# Fitting a nanobody to the loops of a transposase

How do you grip a surface that is both positively charged and greasy? The site here, on an IS200/IS605 family transposase from an uncultured Draconibacterium, is mostly loop, with lysines and arginines beside hydrophobic side chains and exposed backbone. The binder is a nanobody, numbered sequentially along its chain rather than by an antibody scheme. All structures and binding effects are computed, and only experiments could confirm them.

Target: MSYTRILIHCVWTTKDRKRTILPVIRKELIQHFIEYANAKEIHLLEVNVWENHCHALISLGRNQTIAEIMRMMKGESSHWLNNSGKLPFKFLWQDDYYAVSVSESHMKAVYRYITGQEVHHKKMSWEEELNLFLAKYPNS

Starting nanobody: QVQLQESGGGLVQAGGSLRLSCAASGNTFSIEAMGWYRQAPGKEREFVAGIEDGDTRYADSVKGRFTISRDNAKNTVYLQMNSLKPEDTAVYYCAAFSGLSVQLYWGQGTQVTVSS

Predicted structure:
Amino acid sequence: MSYTRILIHCVWTTKDRKRTILPVIRKELIQHFIEYANAKEIHLLEVNVWENHCHALISLGRNQTIAEIMRMMKGESSHWLNNSGKLPFKFLWQDDYYAVSVSESHMKAVYRYITGQEVHHKKMSWEEELNLFLAKYPNS
Amino acid sequence: QVQLQESGGGLVQAGGSLRLSCAASGNTFSIEAMGWYRQAPGKEREFVAGIEDGDTRYADSVKGRFTISRDNAKNTVYLQMNSLKPEDTAVYYCAAFSGLSVQLYWGQGTQVTVSS
């Protein structure tokens, strides 16, 4: 039996980065991601949601691809949101996403970063956050 | 701030029609989408129809019978309700989404009663 330990930090945004994730639906969306990931055997270590983007830390299974996981999580959640009736408009994710590997030694820091999204966004915009994120991985 | 005022509710016989109006005032420039919801006694509030930049969405239960439209010059959204059924009886609420505040604003509601 092969052993794999591949940790991925994923980030994706709403279509055109529109601030469409209302505070009232944020908790339900997080719970929906957790339940869906569990049902599909996606090892989701942490997920958080802000007004126009999501962060996830996953342990990639040896028979899984990042593209498949992102397609499943984004596709199912947009379908669920659109059928929930909580929004008077069609909810869309942006097609693209960011996914970068996380060393075991950095996992705890990334986990804390993801859990602290509300505190981070009291002090910085998404654009500032993205710039800091990309600075860590300029040749990914 | 956005304020919403519904009008046009009332009592109507099954098969009849009503037209609801919702006038928006205040910071209306921030409104990106508007819609209608309804709540029958003992039920949760449910989506009826929505409009964003001319794109419309409808609940399955009202497709083909209800039409949402918007007059941007008047900051007003309308719900034309045709072929009304007793199960359409509810309080109808206007909603507006502001992308600036990332918030839904609600009107106070207007009663629609459809008698058999």
């Amino acid at each position: 039996m092969s052993y794999t330990r591949i940790l991925i930090h994923c980030v994706w945004t709403t279509k055109d980065r529109k601030r469409t994730i209302l505070p009232v639906i944020r908790k339900e969306l997080i719970q929906h991601f957790i339940e869906y990931a569990n049902a599909k055997e996606i090892h989701l270590l942490e997920v958080n949601v802000w007004e126009n983007h999501c962060h996830a830390l996953i342990s990639l299974g040896r028979n899984q691809t990042i593209a498949e996981i992102m397609r499943m999580m984004k596709g199912e959640s947009s379908h669920w949101l659109n059928n929930s009736g909580k929004l008077p408009f069609k909810f869309l994710w942006q097609d693209d996403y960011y996914a970068v590997s996380v060393s075991e030694s950095h996992m705890k820091a990334v986990y804390r970063y993801i859990t602290g999204q509300e505190v981070h966004h009291k002090k910085m915009s998404w654009e500032e956050e993205l710039n800091l994120f990309l600075a860590k991985y300029p040749n990914s | 701030q956005v304020q919403l005022q519904e009008s046009g509710g009332g009592l109507v016989q099954a098969g009849g029609s009503l037209r609801l109006s919702c006038a928006a005032s205040g910071n209306t420039f921030s409104i990106e989408a508007m819609g209608w919801y309804r709540q029958a006694p003992g039920k949760e509030r449910e989506f009826v129809a929505g409009i964003e930049d001319g794109d419309t969405r409808y609940a399955d239960s009202v497709k083909g019978r209800f039409t949402i439209s918007r007059d941007n010059a008047k900051n007003t959204v309308y719900l034309q309700m045709n072929s009304l059924k007793p199960e359409d009886t509810a309080v109808y609420y206007c909603a507006a989404f502001s992308g600036l505040s990332v918030q839904l604003y609600w009107g106070q509601g207007t009663q629609v009663t459809v008698s058999s």

Each variant is built on the reference, the best design so far, and compared with it. The starting nanobody is the first reference.

## 1. Positions 35 and 51

With G to Q at position 35 and I to L at position 51, predicted binding is weaker than in the reference. Both original CDR residues only graze target P88, and the variant has no reliable placement. Glutamine may crowd the space glycine leaves, but either mutation could be responsible.

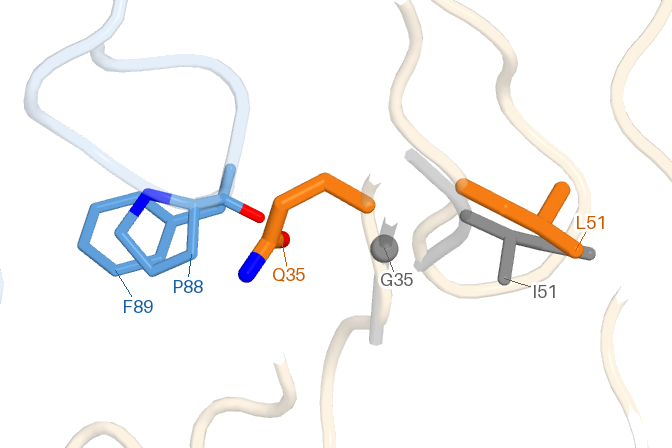
The mutations G to Q at 35 and I to L at 51 near target P88 and F89, with old side chains gray, new ones orange and target residues blue. These views use one predicted model apiece and draw its polar contacts as dashes; the description keeps to bonds found in a majority of the models.

## 2. Positions 100 and 104

Combining L to Y at position 100 with L to R at position 104 is predicted to disfavor binding. In the reference's CDR3, L100 makes a backbone hydrogen bond to target R19, and L104 rests against target L22 and P88. The new contacts are uncertain, though arginine's charge plausibly suits that greasy patch poorly.

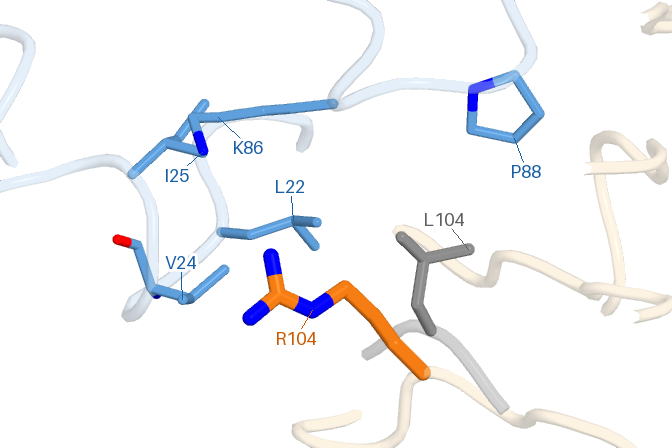
L to R at 104, laid onto the earlier pose, near target L22, K86 and P88.

## 3. Positions 35 and 57

G to F at position 35 plus R to S at position 57 hinders modelled binding and leaves the pose unresolved. Binder R57, in CDR2, hydrogen-bonds to the backbone of target N82, L87 and F89 and lies against F89 and K90. Serine probably cannot reach that far, although the bulk added at 35 may also matter.

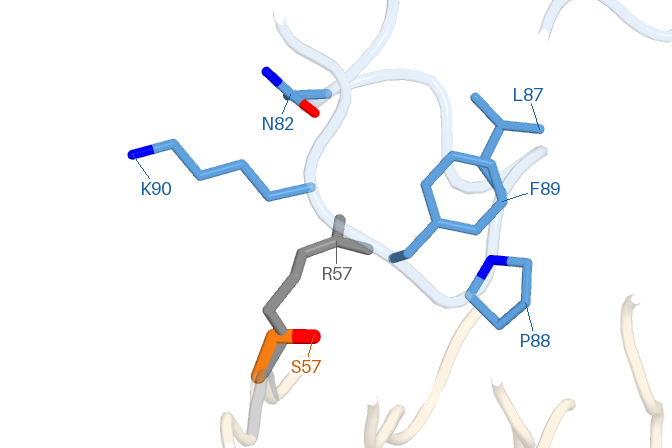
R to S at 57, laid onto the earlier pose, near target N82, L87 and F89.

## 4. Position 104

In silico, L to I at position 104 should lower affinity. Leucine's fit against target L22 and P88 gives way to an uncertain pose. Isoleucine is just as greasy but branches nearer the backbone, which suggests that shape matters here.

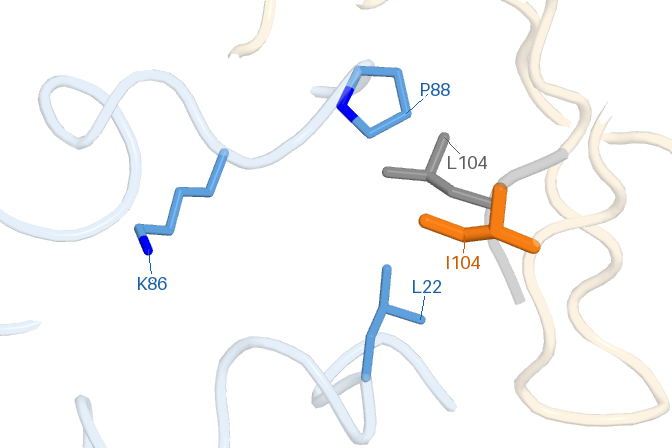
L to I at 104 beside target L22, K86 and P88.

## 5. Positions 57 and 99

If the binder acquires R to Y at position 57 and G to D at position 99, the complex is expected to be less stable. No dependable pose emerges. Tyrosine is unlikely to reproduce arginine's backbone bonds, while aspartate may restrict CDR3, where G99 only brushes target R19.

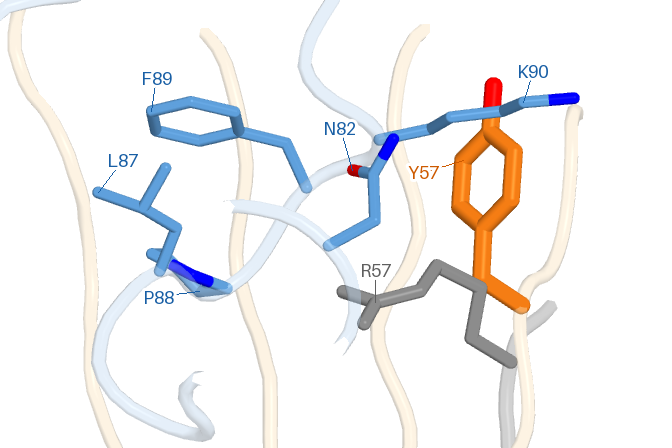
R to Y at 57 near target N82, L87 and F89.

## 6. Position 51

The variant with I to T at position 51 is predicted to bind more weakly, and its placement is unclear. Binder I51 hardly meets target P88, so contacts do not explain this. Isoleucine may instead support CDR2 from within the fold.

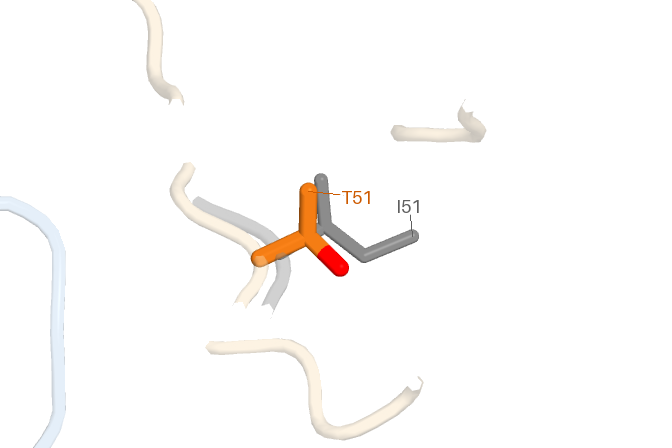
I to T at 51, with no target residue close enough to draw.

## 7. Positions 57 and 104

R to L at position 57 together with L to Y at position 104 disfavors binding in the model. Leucine's side chain cannot donate arginine's hydrogen bonds, and tyrosine changes the shape presented to target L22 and P88. With no trustworthy pose, their effects cannot be separated.

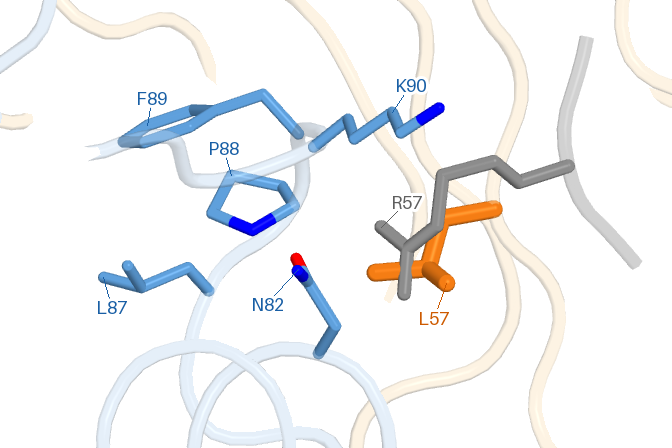
R to L at 57 near target N82, L87 and F89.

## 8. Position 102

For this binder, V to I at position 102 is predicted to hinder binding. The CDR3 valine nestles against target R19, L22 and E51. The variant's contacts are unresolved, but an extra carbon may fit poorly there.

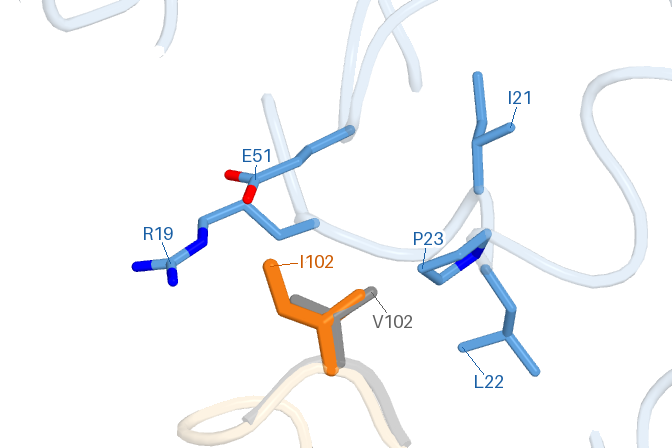
V to I at 102 among target R19, L22 and E51.

## 9. Positions 32 and 97

E to Q at position 32 with F to L at position 97 should lower computed affinity, and leaves the docking in doubt. Binder E32 has no steady contact, whereas F97 lies against target T20, L22 and F89. Losing the ring is a plausible cause, though losing negative charge near a basic site could contribute.

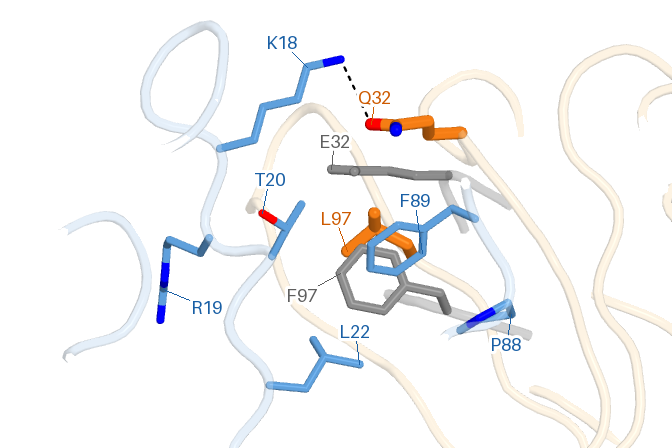
F to L at 97 and E to Q at 32, with target K18, T20, L22 and F89.

## 10. Position 57

With R to K at position 57, the modelled complex is about as stable as before. Lysine keeps the hydrogen bonds to the backbone of target N82, L87 and F89. It leans on N82 instead of F89 and K90, and binder F47 picks up target P88. A long, positively charged donor seems sufficient, but with no clear gain the reference keeps arginine.

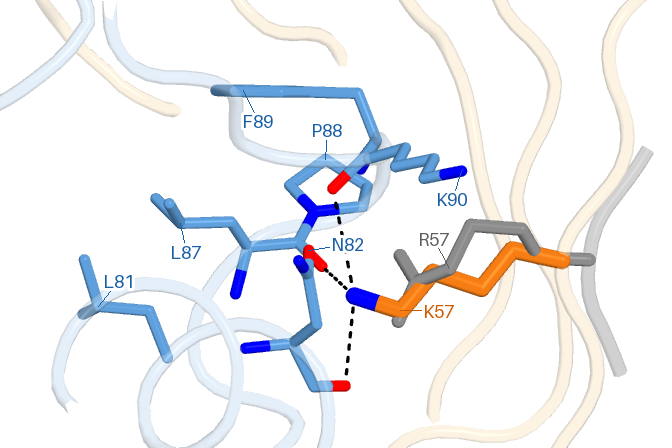
R to K at 57 beside target N82, L87 and F89.

## 11. Position 50

With G to S at position 50, predicted binding is weaker than in the reference. This CDR2 glycine just skims target P88, and the serine variant finds no convincing pose. Even a small side chain may obstruct the approach.

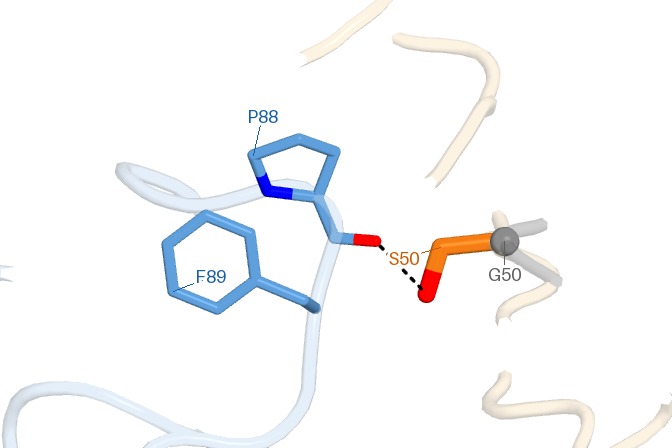
G to S at 50 near target P88 and F89.

## 12. Position 100

L to R at position 100 is predicted to favor binding. Both residues make the same backbone hydrogen bond to target R19, so the contacts do not account for the gain. This variant becomes the reference.

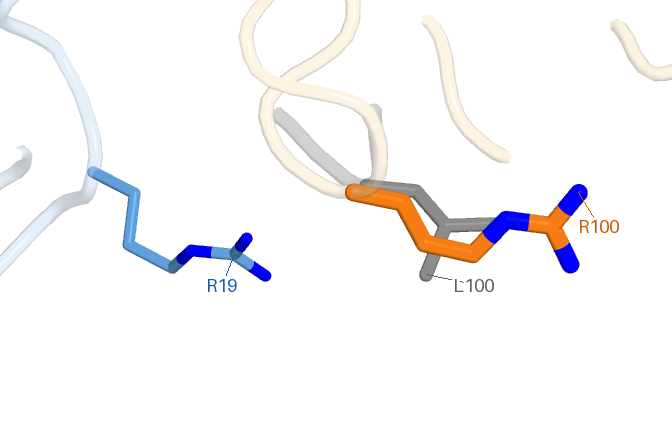
L to R at 100 beside target R19.

## 13. Position 100

R to Y at position 100 hinders modelled binding. The backbone bond to target R19 survives again, leaving the preference for arginine unexplained. The reference keeps R100.

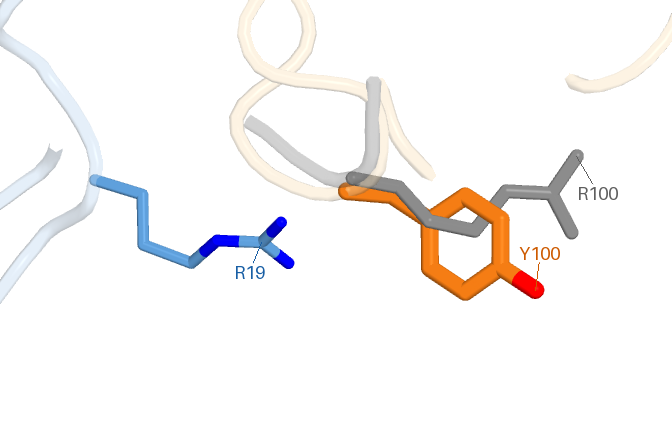
R to Y at 100 beside target R19.

## 14. Positions 50 and 97

In silico, G to K at position 50 with F to H at position 97 should lower affinity sharply. The pose becomes unreliable. Lysine adds bulk and charge near target P88, while histidine offers a more polar ring to target T20, L22 and F89. Either could be costly.

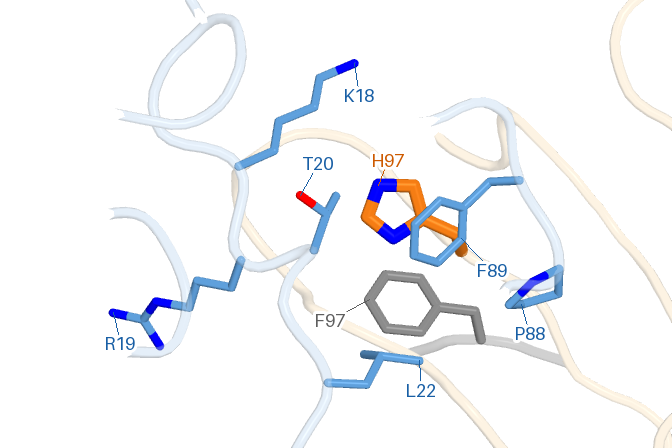
F to H at 97 near target T20, L22 and F89.

## 15. Position 50

If the R100 reference acquires G to S at position 50, the complex is expected to be far less stable. As before, glycine's glancing contact with target P88 gives way to an undefined pose. The repeat supports the idea that this position has little room.

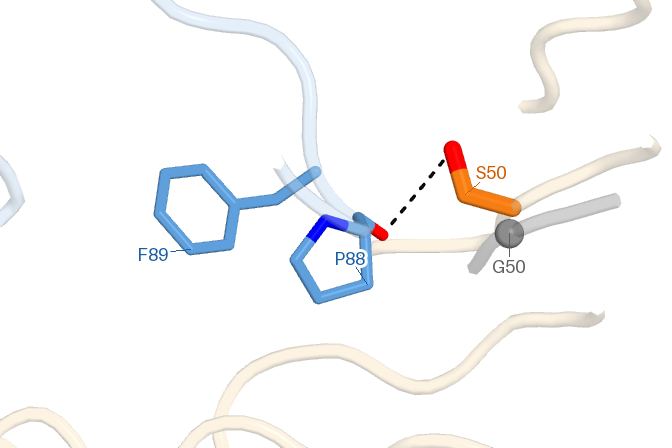
G to S at 50 near target P88 and F89.

## 16. Positions 102 and 104

With V to N at position 102 and L to W at position 104, predicted binding is far stronger, and the pose shifts. Binder N102 trades valine's contacts with target L22 and E51 for hydrogen bonds to the backbone of R17 and R19, while lying against K18 and R19. Binder W104 keeps leucine's partners, target L22 and P88, extends to T20, L87 and F89, and hydrogen-bonds to the R19 backbone.

Elsewhere, the salt bridge to target K18 passes from binder E52 to E32. Binder A33 gains target P88, and binder Y37 gains target L22 but loses its bond to the G85 backbone. Binder R57 loses its bond to the target N82 backbone.

Asparagine's amide seems suited to exposed backbone, and tryptophan's broad ring and NH could serve both greasy and polar partners. Neither is tested alone, so the credit is shared, and both are carried forward.

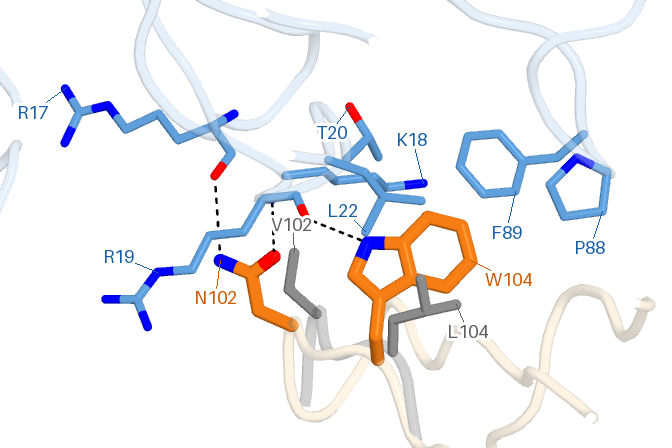
L to W at 104 and V to N at 102, with the old binder laid onto the new pose, near target R17, R19, L22, P88 and F89.

## What this target wants

The best design carries R100, N102 and W104. Its modelled interface is confident, and it is predicted to bind far better than the start.

Final nanobody: QVQLQESGGGLVQAGGSLRLSCAASGNTFSIEAMGWYRQAPGKEREFVAGIEDGDTRYADSVKGRFTISRDNAKNTVYLQMNSLKPEDTAVYYCAAFSGRSNQWYWGQGTQVTVSS

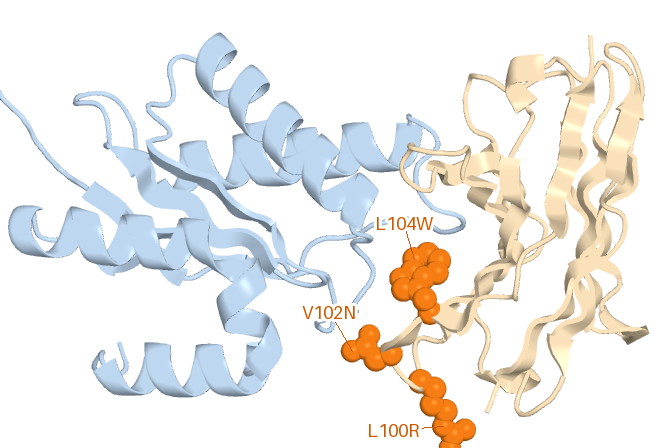
The whole final complex, with the target pale blue, the binder pale orange and the mutated side chains as orange spheres.

The predictions favor aromatic cover for target T20, L22, P88 and F89, supplied by binder F97 and W104 with help from framework Y37, F47 and W106. They also favor hydrogen bonds to the target's loop backbone, here from binder N102 and W104 to the R17–R19 stretch, Y37 to K86 and E52 to K90. Acidic binder residues meet the lysines, with E32 reaching target K18 and E44 reaching target K27.

On the binder, arginine is preferred at 100 for reasons the contacts do not reveal. Position 57 accepts arginine or lysine in the starting pose, though in the final one arginine only rests on target F89.

The predictions argue against serine in place of binder G50, threonine at 51, tyrosine at 100, and isoleucine at 102 or 104. Replacing G35, G99 or F97 also looks risky, but that evidence comes only from paired mutations.